# Shaping a minibinder against a DUF3846 protein

The starting design is a helical minibinder of 83 residues that cannot be placed with confidence on its target, a bacterial DUF3846 domain-containing protein.

Target sequence: MIKVTNLQEMNRIENGSLQMHIQKKAEAMMQEYQVENMDDIGCFVILEKEEFACVPMNELEFVEVLEIGAESYLHGVRIIDESCGEDIYLPVEVVRC

Starting design: SSRRERRLRRQVEMILEILRVRNANVVKFMGPNMLDYLAEEDVSVSVLREILGEWGELVEETGDPELISYYEALERIIARKAQ

Predicted starting complex, target first:
Amino acid sequence: MIKVTNLQEMNRIENGSLQMHIQKKAEAMMQEYQVENMDDIGCFVILEKEEFACVPMNELEFVEVLEIGAESYLHGVRIIDESCGEDIYLPVEVVRC
Amino acid sequence: SSRRERRLRRQVEMILEILRVRNANVVKFMGPNMLDYLAEEDVSVSVLREILGEWGELVEETGDPELISYYEALERIIARKAQ
């Protein structure tokens, strides 16, 4: 599990294209909510398969399958409460048809 | 209650969205959780058949044995609920 709670922690994200995507999303959310601290918008979590299997369906909201370079990610929001969630990213194998 | 009904609709819509992306790996990761949810919750047989149809298209495209196993599990869920 890689958990990013501030902009300095973005360098923990090994995929540089995913890092850029998440940083842009965080900055857009900070602008939308008019806050200067990433702590006020929530956090971003890159999960392993075993960790994702522990997320109940009733606590998960699907956003998209995000394709970045040669990699794909399941992007969802884990609901913490009615006003709070965390963005989760699960790497998935790229399917070539 | 109406709150429970709205959540049920949202989760069913999410399952359908996941299947319509046509990403076998996503469906394999989500498969056990989706099946448990569909078995446990009061989802109508007609909606379950729609989900089965979307799952079946992915099985046809991939031939993935894990997806086939999940598809067969969903058939059993539907058969039980249709009694």

All structures and binding effects described here are predicted, not measured. Each round makes substitutions in the incumbent, the best design so far, and is judged against it. Residues belong to the binder unless marked as the target's.

## Helices 1 and 2

What does R7E+E17Q+N33H do?

It ranks worse, so the starting design stays. Helix 1 has one charge reversed and another removed, and helix 2 gains an imidazole ring. Neither design has a reliable pose, so contacts cannot explain the result.

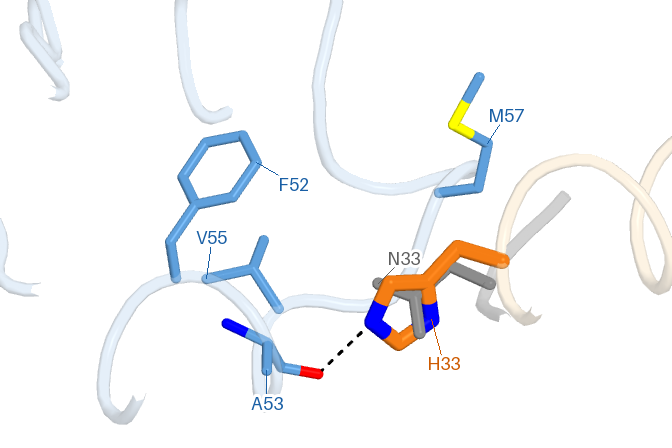
N33H near target F52, A53, V55 and M57, with the old side chain gray, the new one orange and target residues blue. The close-ups each come from a single predicted structure, whose polar contacts are dashed; only those that persist from model to model count as bonds in the text.

How does R7Q+F29V fare?

It is predicted to be advantageous and becomes the incumbent. The binder now has a defined pose: Q7 hydrogen-bonds to the backbone of target N58, and V29 rests against target K49, F52 and L90. Valine may fit this largely hydrophobic patch more easily than phenylalanine, though either substitution could be responsible.

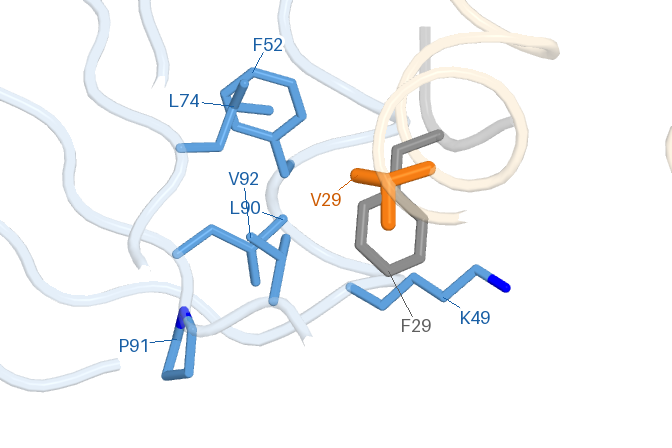
F29V beside target K49, F52, L74, L90 and V92.

## Position 33 and the interface rim

What follows from Q11E+N33R?

The pair underperforms in silico and is dropped. In the incumbent, Q11 hydrogen-bonds to the backbone of target M57, and N33 to that of target F52, A53 and V55. The variant's placement is uncertain. Glutamate lacks glutamine's side-chain hydrogen-bond donor, which may account for the decline.

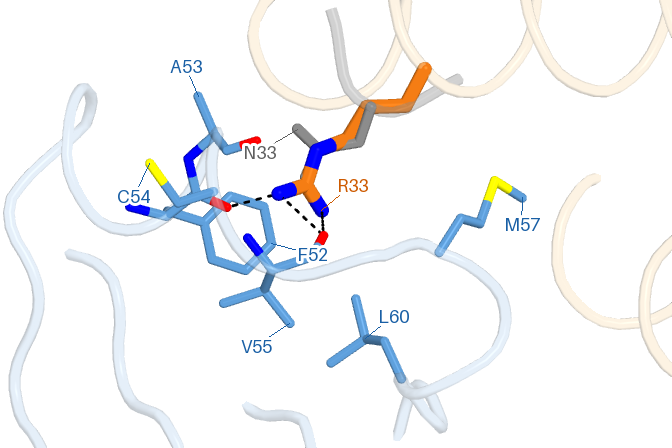
N33R with target F52, A53, V55 and M57.

What about M14F+N33I+Y37F?

This set is computed to be unfavorable, and the incumbent stands. M14 lies against target M57, L60 and F62, and Y37 against target M57 and N58. The variant has no dependable pose. A rigid ring may fit poorly in place of flexible methionine, and isoleucine cannot reproduce the side-chain hydrogen bonding of N33.

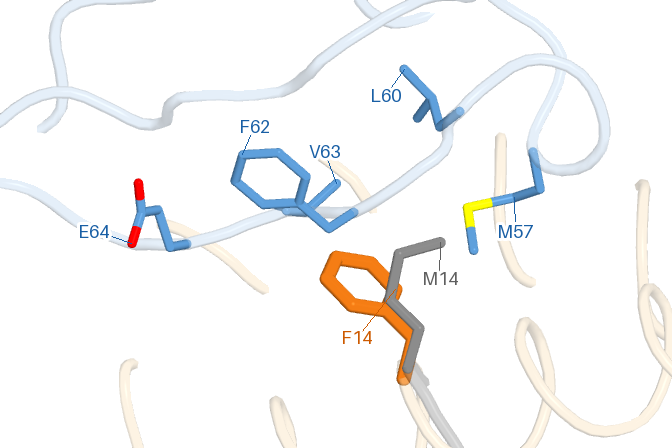
M14F near target M57, L60 and F62, overlaid on the incumbent's pose.

How does R22Y+E41R+E66I compare?

It ranks worse and is set aside. R22 has no lasting target contact, while binder E41 and E66 only graze target N58 and K49, respectively. Such marginal contacts do not explain why the pose becomes uncertain.

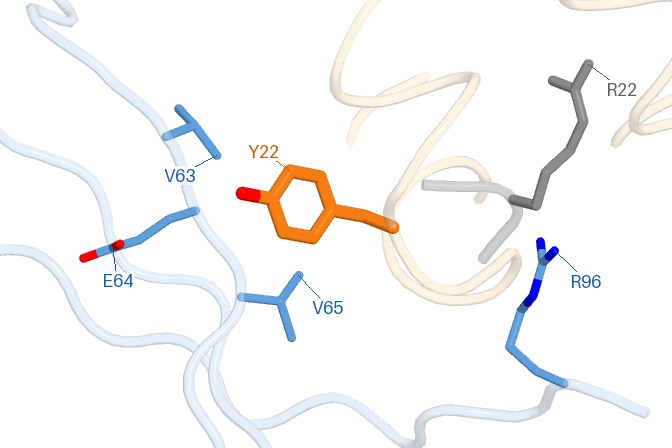
R22Y near target V63, E64, V65 and R96, overlaid on the incumbent's pose.

What is the effect of I18Y+N33S?

It is predicted to weaken binding and is not kept. I18 only brushes target V63, whereas N33 adds packing against target A53 and M57 to its hydrogen bonds. Serine may be too short to reach those partners, or tyrosine too bulky at 18, but there is no reliable pose to check.

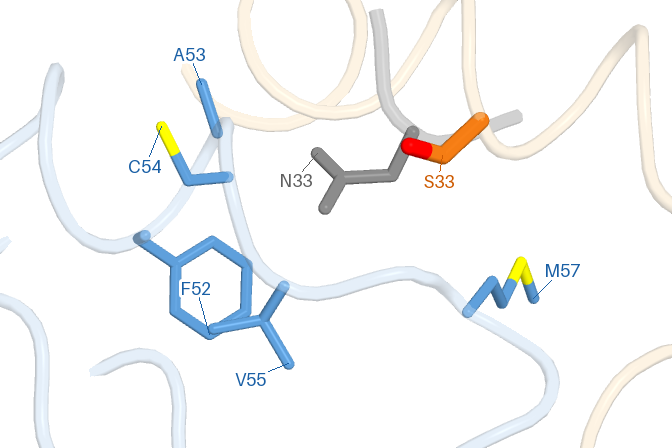
N33S beside target F52, A53, V55 and M57.

## Helix 2 and the loop before it

What happens with V21K+N25D?

The pair is predicted to be tolerated, ranking about level, and the incumbent remains. Neither residue at 21 engages the target steadily. D25 still lies against target E93, but trades the hydrogen bond to its backbone for bonds to the backbone of target V94 and V95, plausibly because a carboxylate accepts from backbone NH groups. Elsewhere, target M57 gains packing from M30 and M34 and loses it from N33, and V29 leaves target K49.

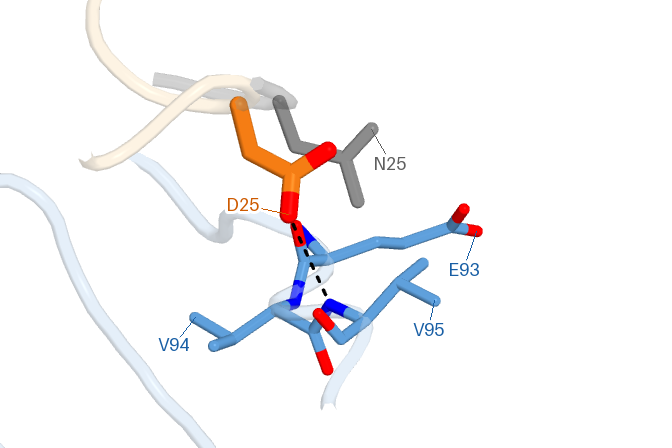
N25D with target E93, V94 and V95.

Where does I18V+V26L+M34A rank?

It ranks worse and is discarded. V26 sits against target V65, while I18 and M34 lightly touch target V63 and M57, respectively. All the replacements are nonpolar, yet the pose becomes unreliable, suggesting that size and shape matter on this face.

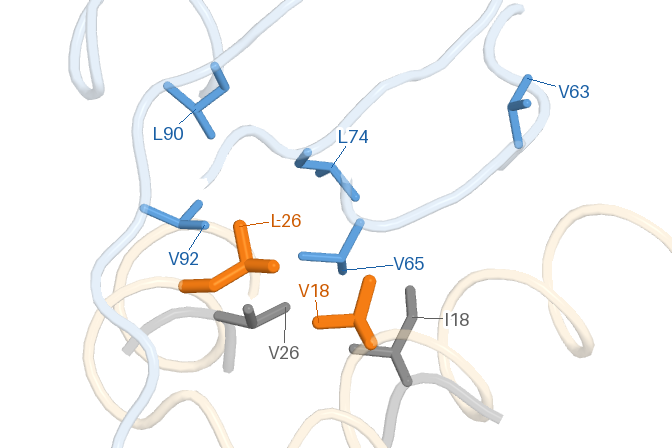
V26L and I18V among target V63, V65, L74, L90 and V92.

What comes of I18V+N23D+Y37F?

The combination is predicted to be damaging, leaving the incumbent in place. It trims side chains near target V63 (I18) and target M57 and N58 (Y37), and no clear pose remains. N23 skims target E93, V94 and V95, so an aspartate there might be repelled by the glutamate, although the tolerated D25 argues for caution.

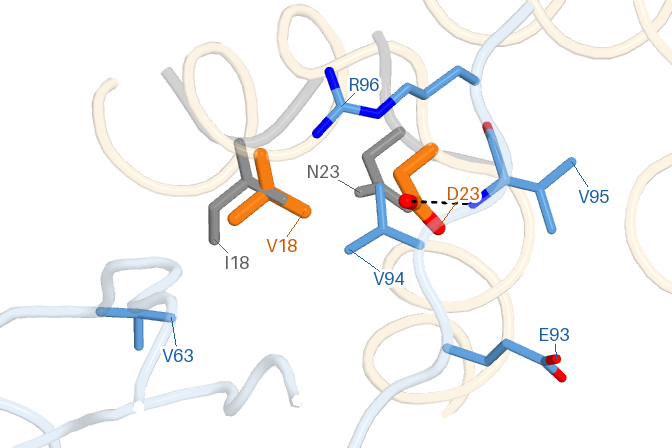
N23D and I18V with target V63, E93, V94 and V95.

How does Q11R+V26Q+M30E perform?

It ranks far worse and is dropped. M30 nestles against target F52, V63 and L74, V26 meets target V65, and Q11 bonds to the backbone of target M57. The variant cannot be placed reliably. Burying an amide and a carboxylate against hydrophobic residues is probably costly, though Q11R may contribute too.

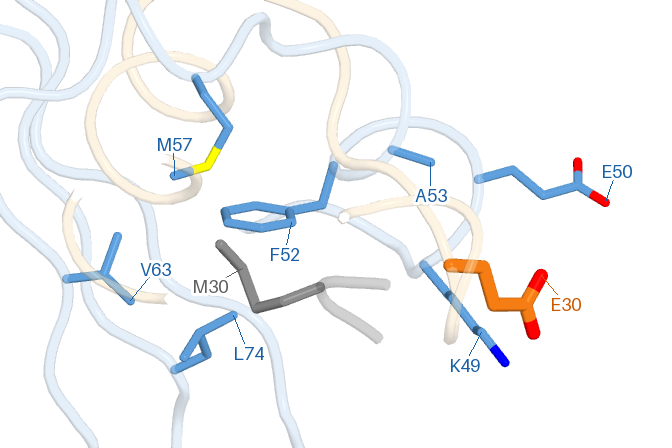
M30E near target F52, M57, V63 and L74, overlaid on the incumbent's pose.

What does N25H+V29F bring?

It underperforms in silico, so N25 and V29 stay. Without a settled pose, neither the bond from 25 to target E93 nor the packing of 29 against target K49, F52 and L90 can be traced. As in the starting design, phenylalanine may be too large at 29, but histidine could share the blame.

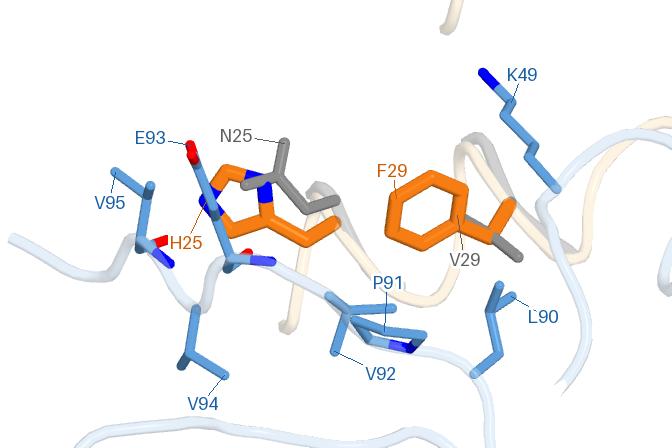
V29F and N25H near target K49, L90, V92 and E93, overlaid on the incumbent's pose.

And R22Q+V29A?

This pair is predicted to be tolerated, with no clear change in rank, and is not adopted. Position 22 still lacks a steady partner. A29 only grazes target F52, L90 and V92, while M30 gains contact with target M57, perhaps compensating. Position 29 seems to accept shrinking more readily than enlargement.

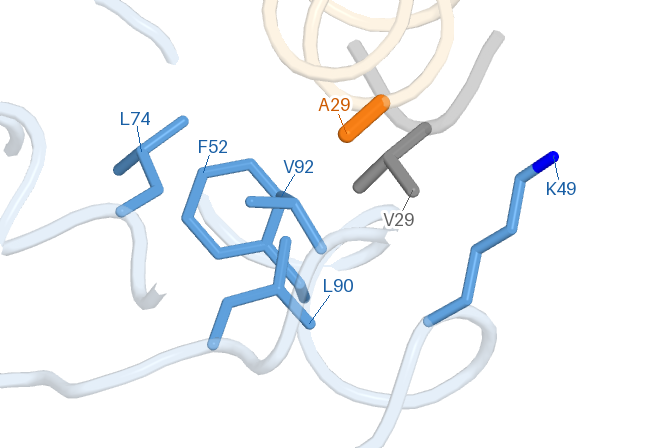
V29A beside target K49, F52, L90 and V92.

What results from I18L+A24S+M30F?

The set is computed to be unfavorable and is left behind. I18 and A24 make only glancing contact, with target V63 and V95 respectively, so the well-packed M30 is the likeliest source of the now uncertain pose. Its site among target F52, V63 and L74 may need flexibility as well as hydrophobicity.

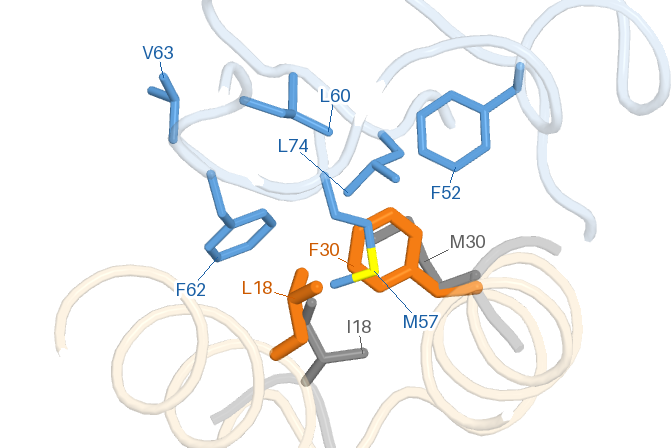
M30F and I18L among target F52, L60, F62, V63 and L74.

## Helix 1 and the ends of helix 2

How does the design respond to I15D+N23H+E41D?

It ranks far worse, and the incumbent holds. I15 leans on target M57, whereas the loop residues N23 and E41 hardly reach the target. The variant has no trustworthy pose, perhaps mainly because a charge replaces a hydrophobic partner of that methionine.

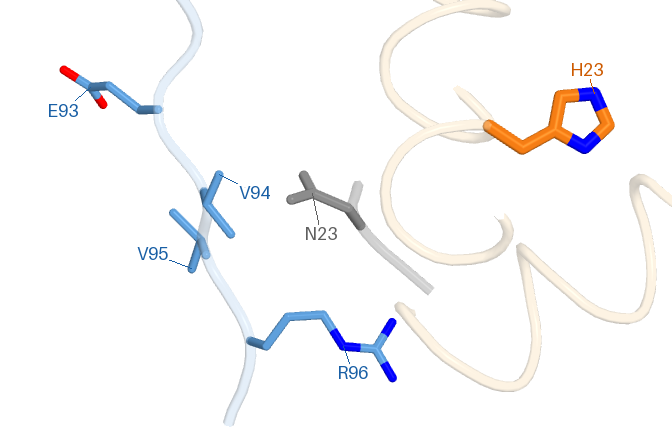
N23H near target E93, V94, V95 and R96, overlaid on the incumbent's pose.

What does R6L+Q11L+N33R do?

It outperforms the incumbent in silico and replaces it. Position 6 still makes no steady contact. L11 gives up glutamine's hydrogen bond to pack against target M57 and N58. R33 keeps the bonds to the backbone of target F52 and V55, loses the one to target A53, and adds packing against target F52.

Elsewhere, R10 now bonds to the backbone of target N58 and L60, V21 reaches target V65, and Y37 loosens from target M57. Since N33R also appears in a worse-ranked design with Q11E, its value may depend on its company, with leucine better suited than glutamate to target M57.

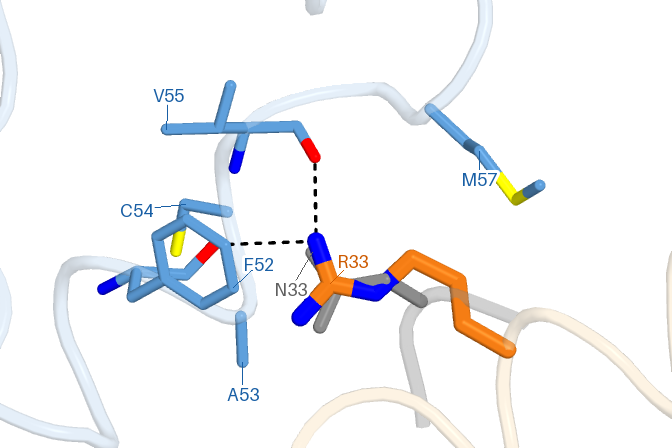
N33R beside target F52, A53, V55 and M57.

How does V21I+R33N+Y37N fare?

It is predicted to be severely damaging and is not carried forward. The substitutions alter contacts with target F62 and V65 (V21), target F52, A53, V55 and M57 (R33), and, faintly, target M57 (Y37). No clear pose survives. Asparagine at 33 supports a pose in the previous incumbent, so that reversion alone may not explain the loss.

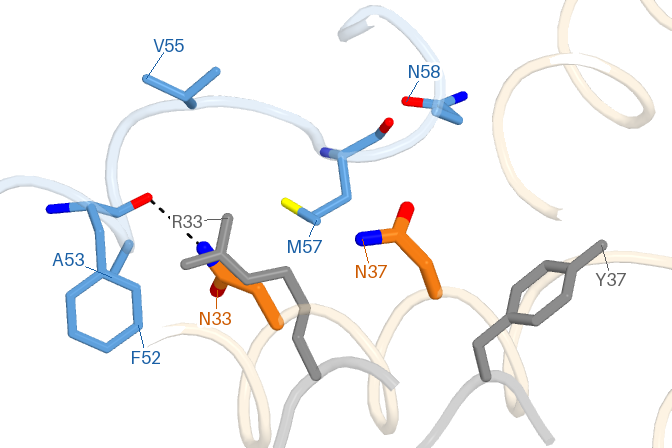
R33N and Y37N with target F52, A53, V55, M57 and N58.

What is the effect of L8Q+E17K+A24P?

It ranks far better and becomes the incumbent. Position 8 has no steady partner before or after. K17 lies against target F62 as glutamate does, but adds hydrogen bonds to the backbone of target F62 and V63, plausibly because lysine can donate to exposed carbonyls. P24 meets target V95, where alanine has no lasting contact, and proline may also steady the start of helix 2.

N23 gains contact with target V65 and Y37 with target M57, while V26 leaves target V92. No single substitution can be given the credit.

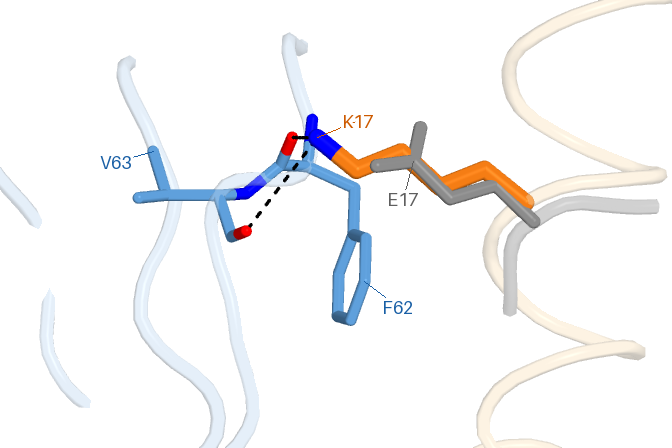
E17K beside target F62 and V63.

What happens with L11K+P24A+R33N?

It is computed to be strongly unfavorable, and the incumbent stays. K11 keeps the packing against target M57 and N58 and even bonds to the backbone of target L60, but R10 loses its bonds to target N58 and L60, possibly displaced by the neighboring charge. A24 lets go of target V95. N33 retains the bonds to target F52 and V55 but packs against target M57 instead of target F52 and A53. K17 also loses its bond to target F62, so one new hydrogen bond comes with losses across both helices.

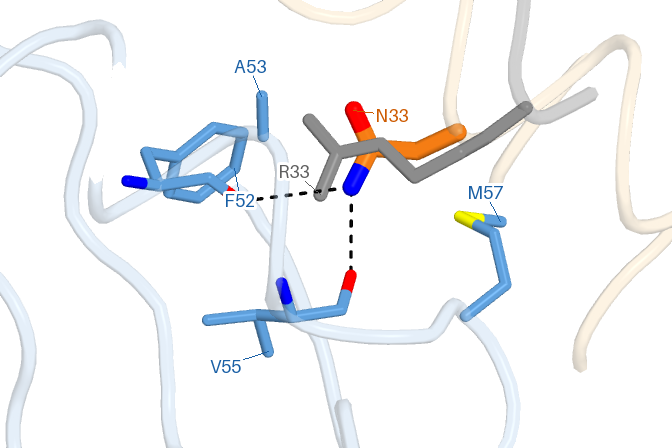
R33N near target F52, A53, V55 and M57.

## The whole interface

The best design carries R6L+R7Q+L8Q+Q11L+E17K+A24P+F29V+N33R. It ranks far better than the start and has a confidently predicted interface.

Final design: SSRRELQQRRLVEMILKILRVRNPNVVKVMGPRMLDYLAEEDVSVSVLREILGEWGELVEETGDPELISYYEALERIIARKAQ

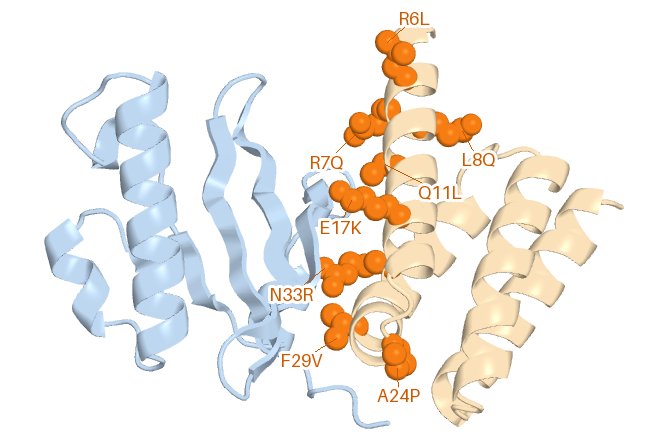
The final complex, with the target pale blue, the binder pale orange and side chains that differ from the start as orange spheres.

The predictions favor a hydrophobic center built from two helices. On helix 1, L11, M14 and I15 gather around target M57, and M14, I18 and V21 cover target F62. On helix 2, V26, a small residue at 29 and flexible M30 meet the patch formed by target F52, L60, V65, L74 and L90. M34 and Y37 add to the cover of target M57, while P24 and the loop residue N23 rest against target V95.

Around that center, they favor side chains that hydrogen-bond to the target's backbone: Q7 and R10 at target N58, R10 also at target L60, K17 at target F62 and V63, N25 at target E93, and R33 at target F52 and V55. All can act as donors, though aspartate appears tolerated at 25.

They disfavor charges at 11, 15 and 30, glutamine or leucine at 26, and aromatic rings at 14, 18, 29 and 30. Because every round combines substitutions, each of these preferences is an inference.